Scientist: The target is a DUF3786 domain-containing protein from Candidatus Bathyarchaeota archaeon: MRNWDVYATQIRSLRGRLGFNYSIKFLGYVVELSSGKVYDILKRVYVRSPETLYILLAHYSRVEPIERARKLIRFADLSGGHAYEAAFMKRAVFPLTKMFGDKPKILVEAGKILDGVKLTYGDASVEIAALPKIPLTYILWQGDQEIQSSANILFDASVNNYLPTEDLAVLAELTTSRLQHTAKRQ

The starting minibinder is: MSAEELREDFELRLSVMRLQYEYDRELRRANGASEEEVERAYERFERRVEKVAKRFEAKLKAAR

Predicted starting complex, target first:
């Protein structure tokens, strides 16, 4: 049911829009616009079930861009986000401490492979344009013998213009998974 | 490095530490933790918050 033909017009409309050039690349994925095949540059294979990627791109394609708010907010501060904060932390955030908690430089290195930019929050932080107008800010506070490691993902206050909070949760879970995969190859 | 930046970083860290504690508390209750175990976990959490606060105050003092 959910195949390329359903999403093709919307995804093709992203060419030259919303921060994409004529190539639709994000998070190490490249969409072949003729066929709908999605190539995974990190794993060097085609994505078997790209439908989630199609849905995110199609929803992102429906709006006009706005100026970045330049204000970082938590998931709970997103529209309706408070009700789902615990699930978001479990799925997208807590895995970061397991992978990166004692090696904060690895988070930054992995983020740079996803074309991320190092920031100065915490012990390590990186901004990743999960979609060109949707930057995600990853922050890690390294633990020690007294204090456990902590992490968070923050959003620009403009992001609900582009995606509803449910989609933003999926996008952040995906970005966390991409960071983890990139770090394992180091 | 500014006092404002240090305070923002401190508040972000505390907020996530509280969420980690709350998640762990719910898991402990689901797994049948005793009242004594729950109380000890809360005491550990409070001590960790105090240590983070002391490190923040030390950074704030050093930044002057």
């Amino acid at each position: 049911m959910r195949n390329w033909d359903v999403y093709a017009t919307q995804i093709r409309s992203l060419r030259g829009r919303l921060g994409f050039n004529y190539s639709i690349k994000f998070l190490g994925y490249v969409v072949e616009l003729s066929s709908g095949k999605v190539y995974d540059i990190l794993k060097r294979v085609y994505v078997r079930s790209p439908e989630t990627l199609y849905i995110l791109l199609a929803h992102y394609s429906r709006v006009e861009p706005i100026e970045r708010a330049r204000k970082l907010i938590r998931f709970a501060d997103l529209s309706g986000g408070h009700a789902y904060e615990a699930a978001f932390m479990k799925r997208a955030v807590f895995p970061l401490t397991k992978m990166f908690g004692d090696k904060p430089k690895i988070l930054v290195e992995a983020g740079k492979i996803l074309d991320g930019v190092k920031l100065t929050y915490g012990d390590a932080s990186v901004e990743i344009a999960a979609l060109p107008k949707i930057p995600l800010t990853y922050i890690l506070w390294q633990g020690d013998q007294e204090i456990q490691s902590s992490a968070n993902i923050l959003f620009d206050a403009s992001v609900n213009n582009y995606l509803p909070t449910e989609d933003l949760a999926v996008l952040a879970e995906l970005t966390t998974s991409r960071l983890q995969h990139t770090a394992k190859r180091q | 490095m500014s006092a404002e930046e240090l305070r923002e970083d401190f508040e972000l860290r505390l907020s996530v530490m509280r969420l980690q504690y709350e998640y762990d508390r719910e898991l402990r209750r689901a797994n049948g933790a005793s009242e004594e175990e729950v109380e000890r976990a809360y005491e550990r959490f409070e001590r960790r918050v105090e240590k983070v606060a002391k490190r923040f105050e030390a950074k704030l003092k050093a930044a002057r």

All structures and outcomes here are computed predictions, with no binding measured.

The first step is L19H, where the binder's leucine rests against target E85 and M89. Tell me plainly, does it help or harm?

Colleague: It harms predicted binding. Histidine keeps both neighbours and hydrogen-bonds to E85, but its polar ring may suit the greasy methionine poorly. The starting sequence remains the working design.

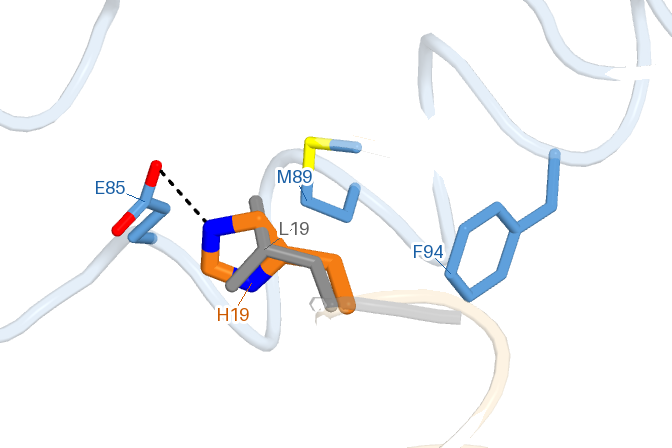
Binder L19H, with the old side chain gray and the new orange, beside target E85, M89 and F94 in blue. Throughout, dashed lines are the polar contacts of just the one model drawn; a bond that most other predictions lack is treated as absent in the text.

Scientist: Binder R13 touches target W141 and hydrogen-bonds to the Q142 backbone. Does R13H make the binder less effective?

Colleague: No, more effective in the prediction, so it is kept. Histidine retains W141 but loses the backbone bond, while binder E8 and L12 gain contact with target Y121. A compact ring may let the helix settle better.

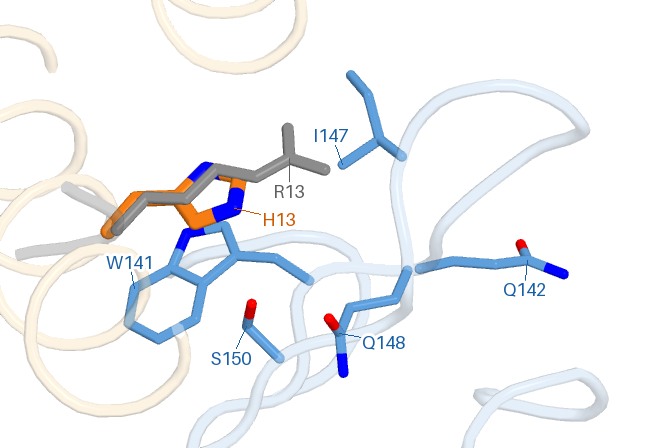
Binder R13H near target W141 and Q142.

Scientist: Binder H13 and V16 both touch target W141, and V16 also meets N152. True or false: H13F with V16H changes little.

Colleague: False; predicted binding deteriorates sharply. The binder cannot be placed reliably, so contacts offer no explanation, and neither replacement can be blamed alone.

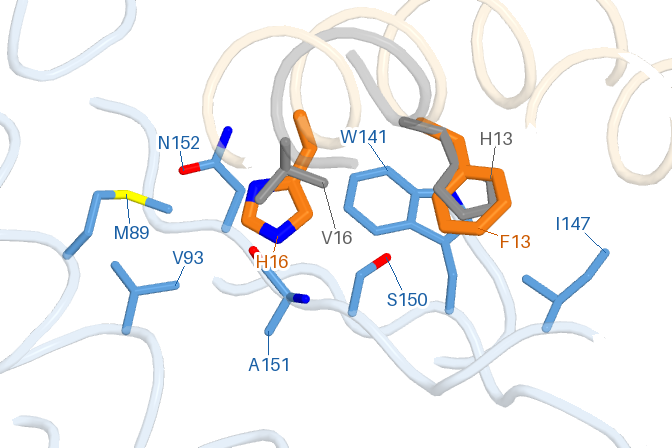
Binder H13F and V16H near target W141, S150 and N152.

Scientist: Binder D9 hydrogen-bonds to target W141 and the G122 backbone. How does D9G fare, paired with V16A beside that same tryptophan?

Colleague: It is predicted to fare worse. Alanine still meets W141, but glycine only grazes it and loses both bonds, which probably loosens an anchor.

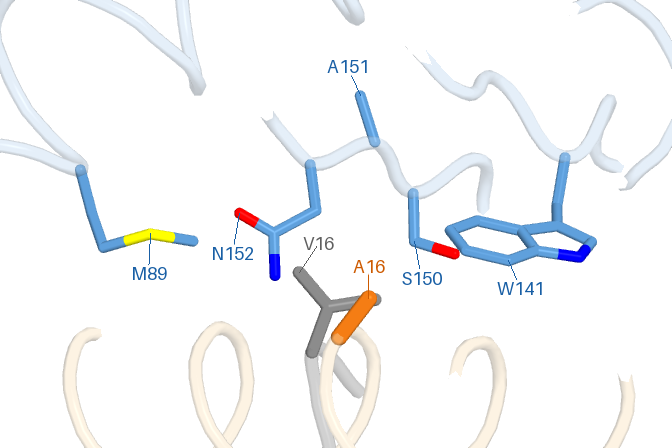
Binder V16A near target W141, S150 and N152.

Scientist: Binder E8 lies against target Y121 and hydrogen-bonds to it. Does E8V, with D9L at the neighbouring aspartate, improve complementarity?

Colleague: No, modelled binding worsens greatly. Valine finds no lasting partner, and leucine merely leans on Y121. Neither side chain can hydrogen-bond, a likely cost of the pair.

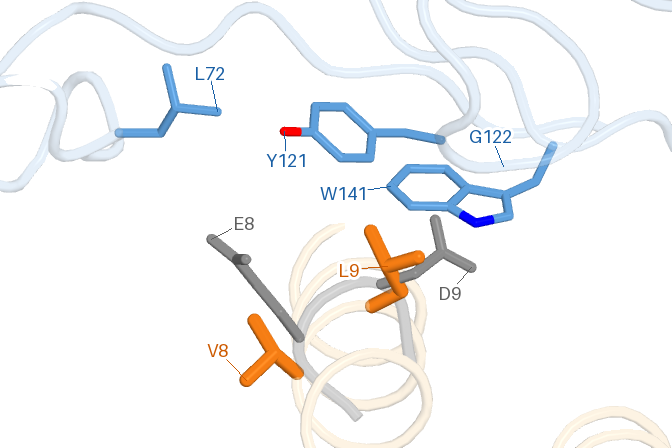
Binder E8V and D9L near target Y121, G122 and W141.

Scientist: D9E lengthens the binder acid that bonds to target G122 and W141. Does that help or harm?

Colleague: It harms predicted binding severely. Glutamate keeps both bonds and touches target Y121, but binder E8 and L12 lose their packing there, and V16 leaves W141. The extra methylene may nudge the helix out of place.

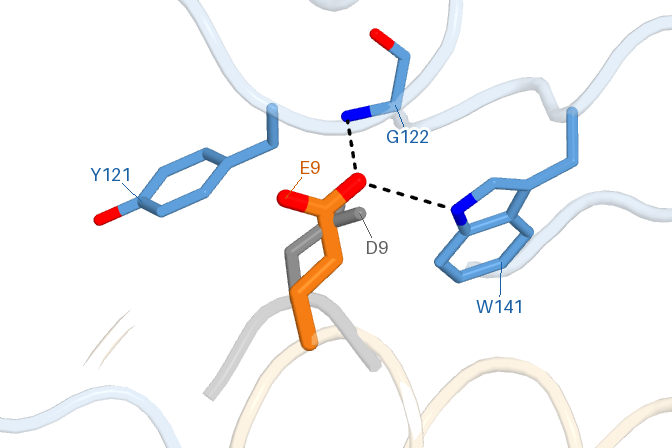
Binder D9E near target Y121, G122 and W141.

Scientist: Does V16A alone, trimming the valine against target W141 and N152, make the binder less effective?

Colleague: No, it is predicted to be more effective and joins the working design. Alanine keeps W141, and binder H13 gains a hydrogen bond to target S150, perhaps through a closer fit. This points to D9G as the liability in the earlier pair.

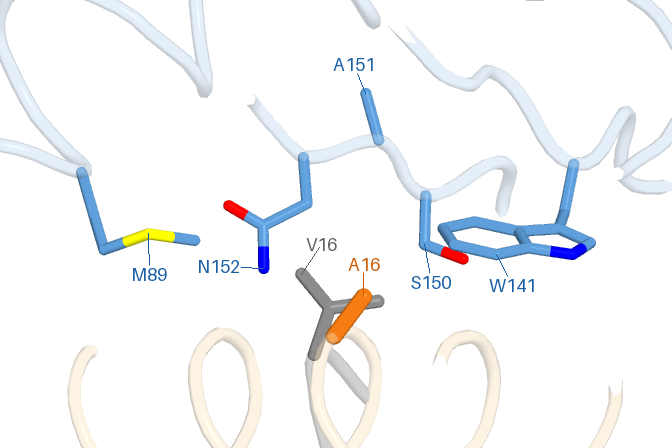
Binder V16A near target W141, S150 and N152.

Scientist: Binder L12 nestles among target Y121, W141 and L154, while binder R55 salt-bridges to target D144 and touches I147. True or false: L12Y with R55E changes little.

Colleague: False; computed binding deteriorates. The binder shifts, with tyrosine hydrogen-bonding to target R68 and touching R70, L72 and Y121, and glutamate left without a stable partner. Tyrosine may be too bulky for the original site, though this step does not isolate it.

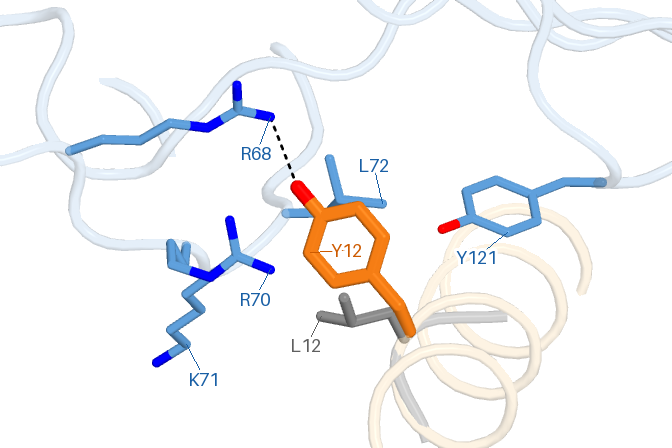
Binder L12Y near target R68, R70, L72 and Y121, with the old binder overlaid on the new pose.

Scientist: Binder K51 forms a salt bridge with target E146, as R55 does with D144. How do K51E and R55E fare together?

Colleague: About equally in the prediction, and they are not kept. Neither glutamate holds onto the target, and the binder sits differently. Those bridges seem dispensable, although the new placement may compensate.

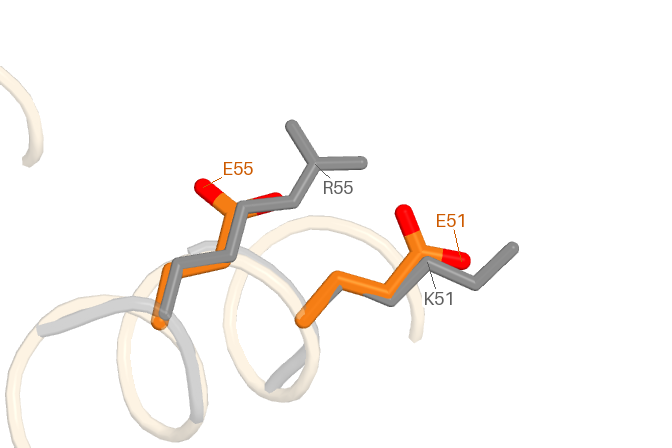
Binder K51E and R55E, with the old binder overlaid on the new pose.

Scientist: Binder Y23 lies against target K90 and F94. Does Y23I improve complementarity?

Colleague: No, predicted binding is essentially unchanged, so tyrosine stays. Isoleucine keeps both contacts and adds target A86 and M89, suggesting that either side chain offers enough nonpolar surface.

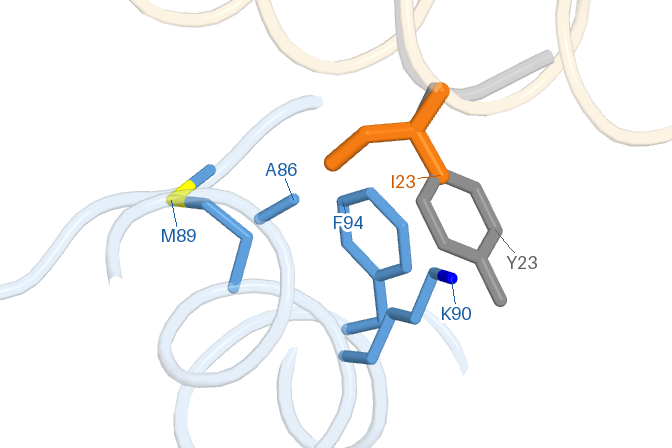
Binder Y23I near target A86, M89, K90 and F94.

Scientist: K51Q removes the binder charge paired with target E146. Does it help or harm?

Colleague: Neither, really, by the prediction, and lysine stays. Glutamine touches target I147 instead. The lost bridge may be worth little because water competes for its charges.

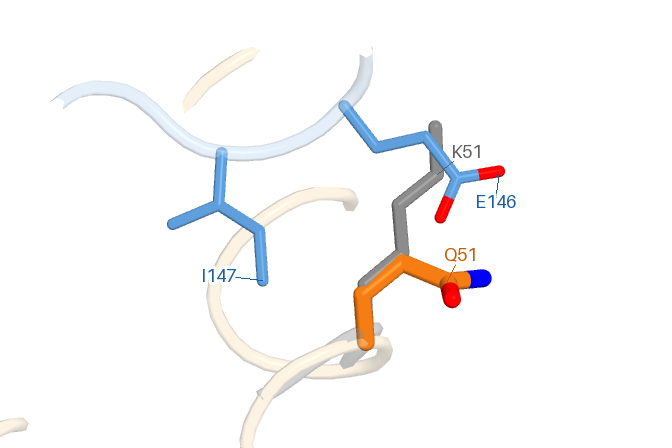
Binder K51Q near target E146 and I147.

Scientist: Binder A16 touches target W141. Does A16G make the binder less effective?

Colleague: Yes, far less effective as modelled. Glycine loses W141 and only brushes target A151 and N152. Alanine's methyl probably both fills space and steadies the helix.

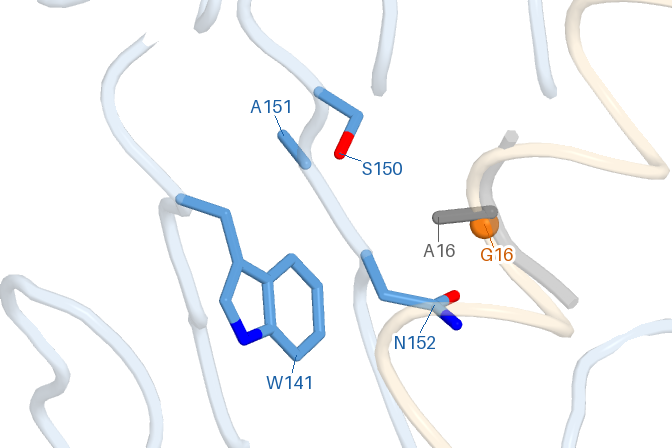
Binder A16G near target W141, A151 and N152.

Scientist: Binder D9 still bonds to target G122 and W141. True or false: with A16 now present, D9E changes little.

Colleague: False; predicted binding again deteriorates greatly. Glutamate keeps the G122 bond and meets target Y121, but loses W141, while binder E8 lets go of Y121. Length appears to matter in both backgrounds.

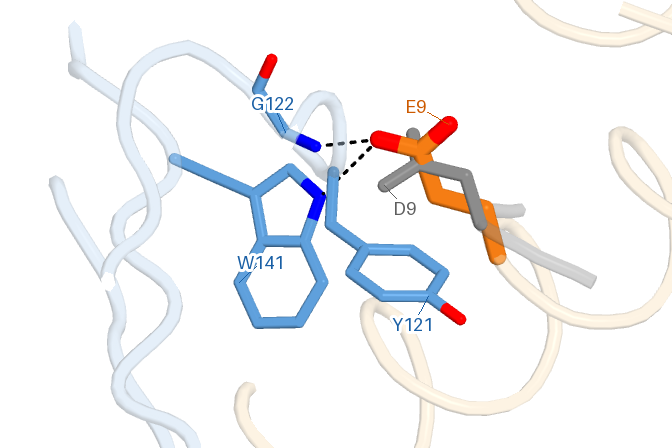
Binder D9E near target Y121, G122 and W141.

Scientist: Binder L19 still rests on target E85 and M89. How does L19H fare in this working design?

Colleague: It fares worse in the prediction here too. Both contacts persist and the hydrogen bond to E85 reappears, but it probably fails to repay the cost of stripping water from histidine.

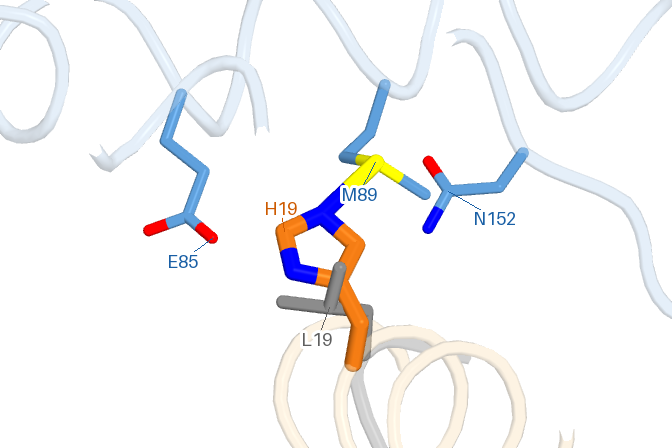
Binder L19H near target E85, M89 and N152.

Scientist: Does binder L19I improve complementarity against those same two target residues?

Colleague: Yes, predicted binding improves, and the replacement is carried forward. Isoleucine keeps both partners, and binder Y23 gains target A86. Its different branching may fit better while keeping the patch nonpolar.

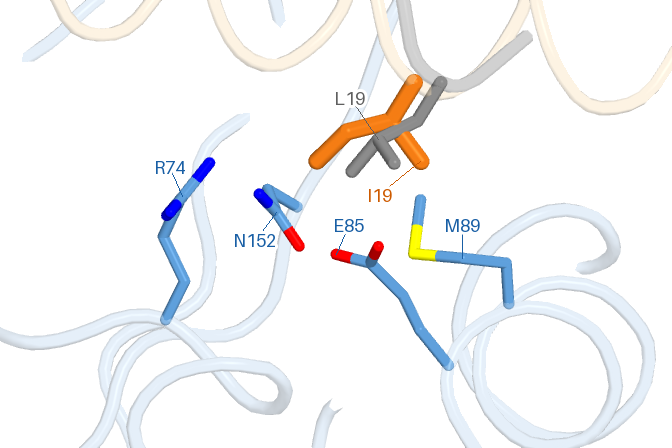
Binder L19I near target R74, E85 and M89.

Scientist: Binder S15 just grazes target R74, and binder Q20 contacts target F94 and Q148. Does S15T with Q20R help or harm?

Colleague: It helps predicted binding, and both are kept. Binder T15 and I19 now lie against R74, while R20 keeps F94 but not Q148. Threonine's added methyl may tighten the packing, but neither replacement earns separate credit.

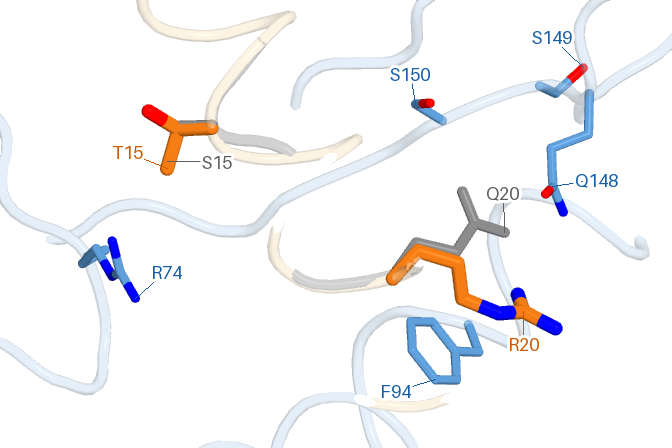
Binder S15T and Q20R near target R74, F94 and Q148.

Scientist: Binder K54 has no persistent contact with the target. Does K54A make the binder less effective?

Colleague: No, it is expected to be about equally effective, and is not adopted. Alanine makes no lasting contact either, which probably explains the indifference.

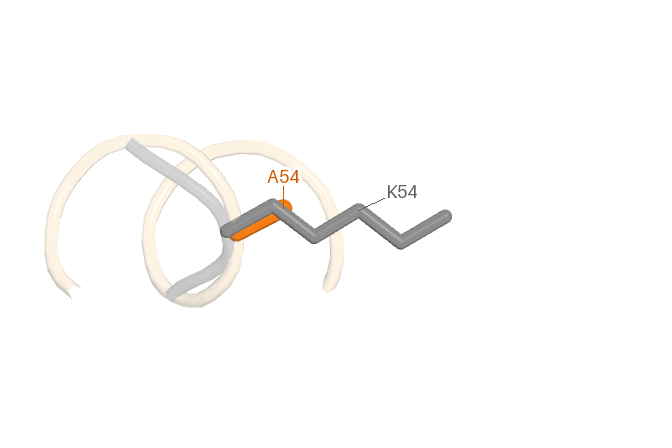
Binder K54A, with no target residue close enough to draw.

Scientist: Which design is best overall?

Colleague: The one carrying R13H, S15T, V16A, I19 in place of L19, and Q20R. It has a confidently modelled interface and is predicted to bind far better than the start: MSAEELREDFELHLTAMRIRYEYDRELRRANGASEEEVERAYERFERRVEKVAKRFEAKLKAAR

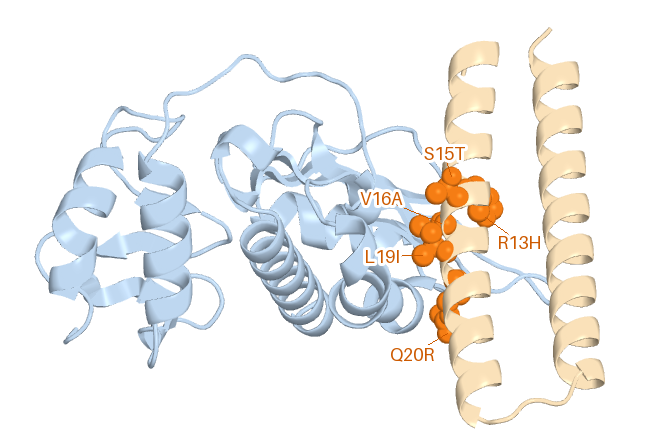
The final complex, with the target pale blue, the binder pale orange and side chains changed from the start as orange spheres.

Scientist: What does this target want from a binder?

Colleague: The predictions favor a first helix fitted closely around target Y121, G122 and W141. At binder position 9 they favor aspartate, whose short reach supplies hydrogen bonds while leaving binder E8 and L12 against Y121. Around W141 they favor keeping leucine at 12, with histidine at 13 and alanine at 16, where valine does less well and glycine much worse.

Further along the binder, they favor nonpolar isoleucine at 19 against target E85 and M89, and the T15 and R20 pair facing target R74 and F94. Position 23 accepts tyrosine or isoleucine, and the second helix's charges at 51, 54 and 55 seem to matter less. The predictions argue against lengthening or removing the acid at 9, glycine at 16 and histidine at 19, even though that histidine adds a hydrogen bond.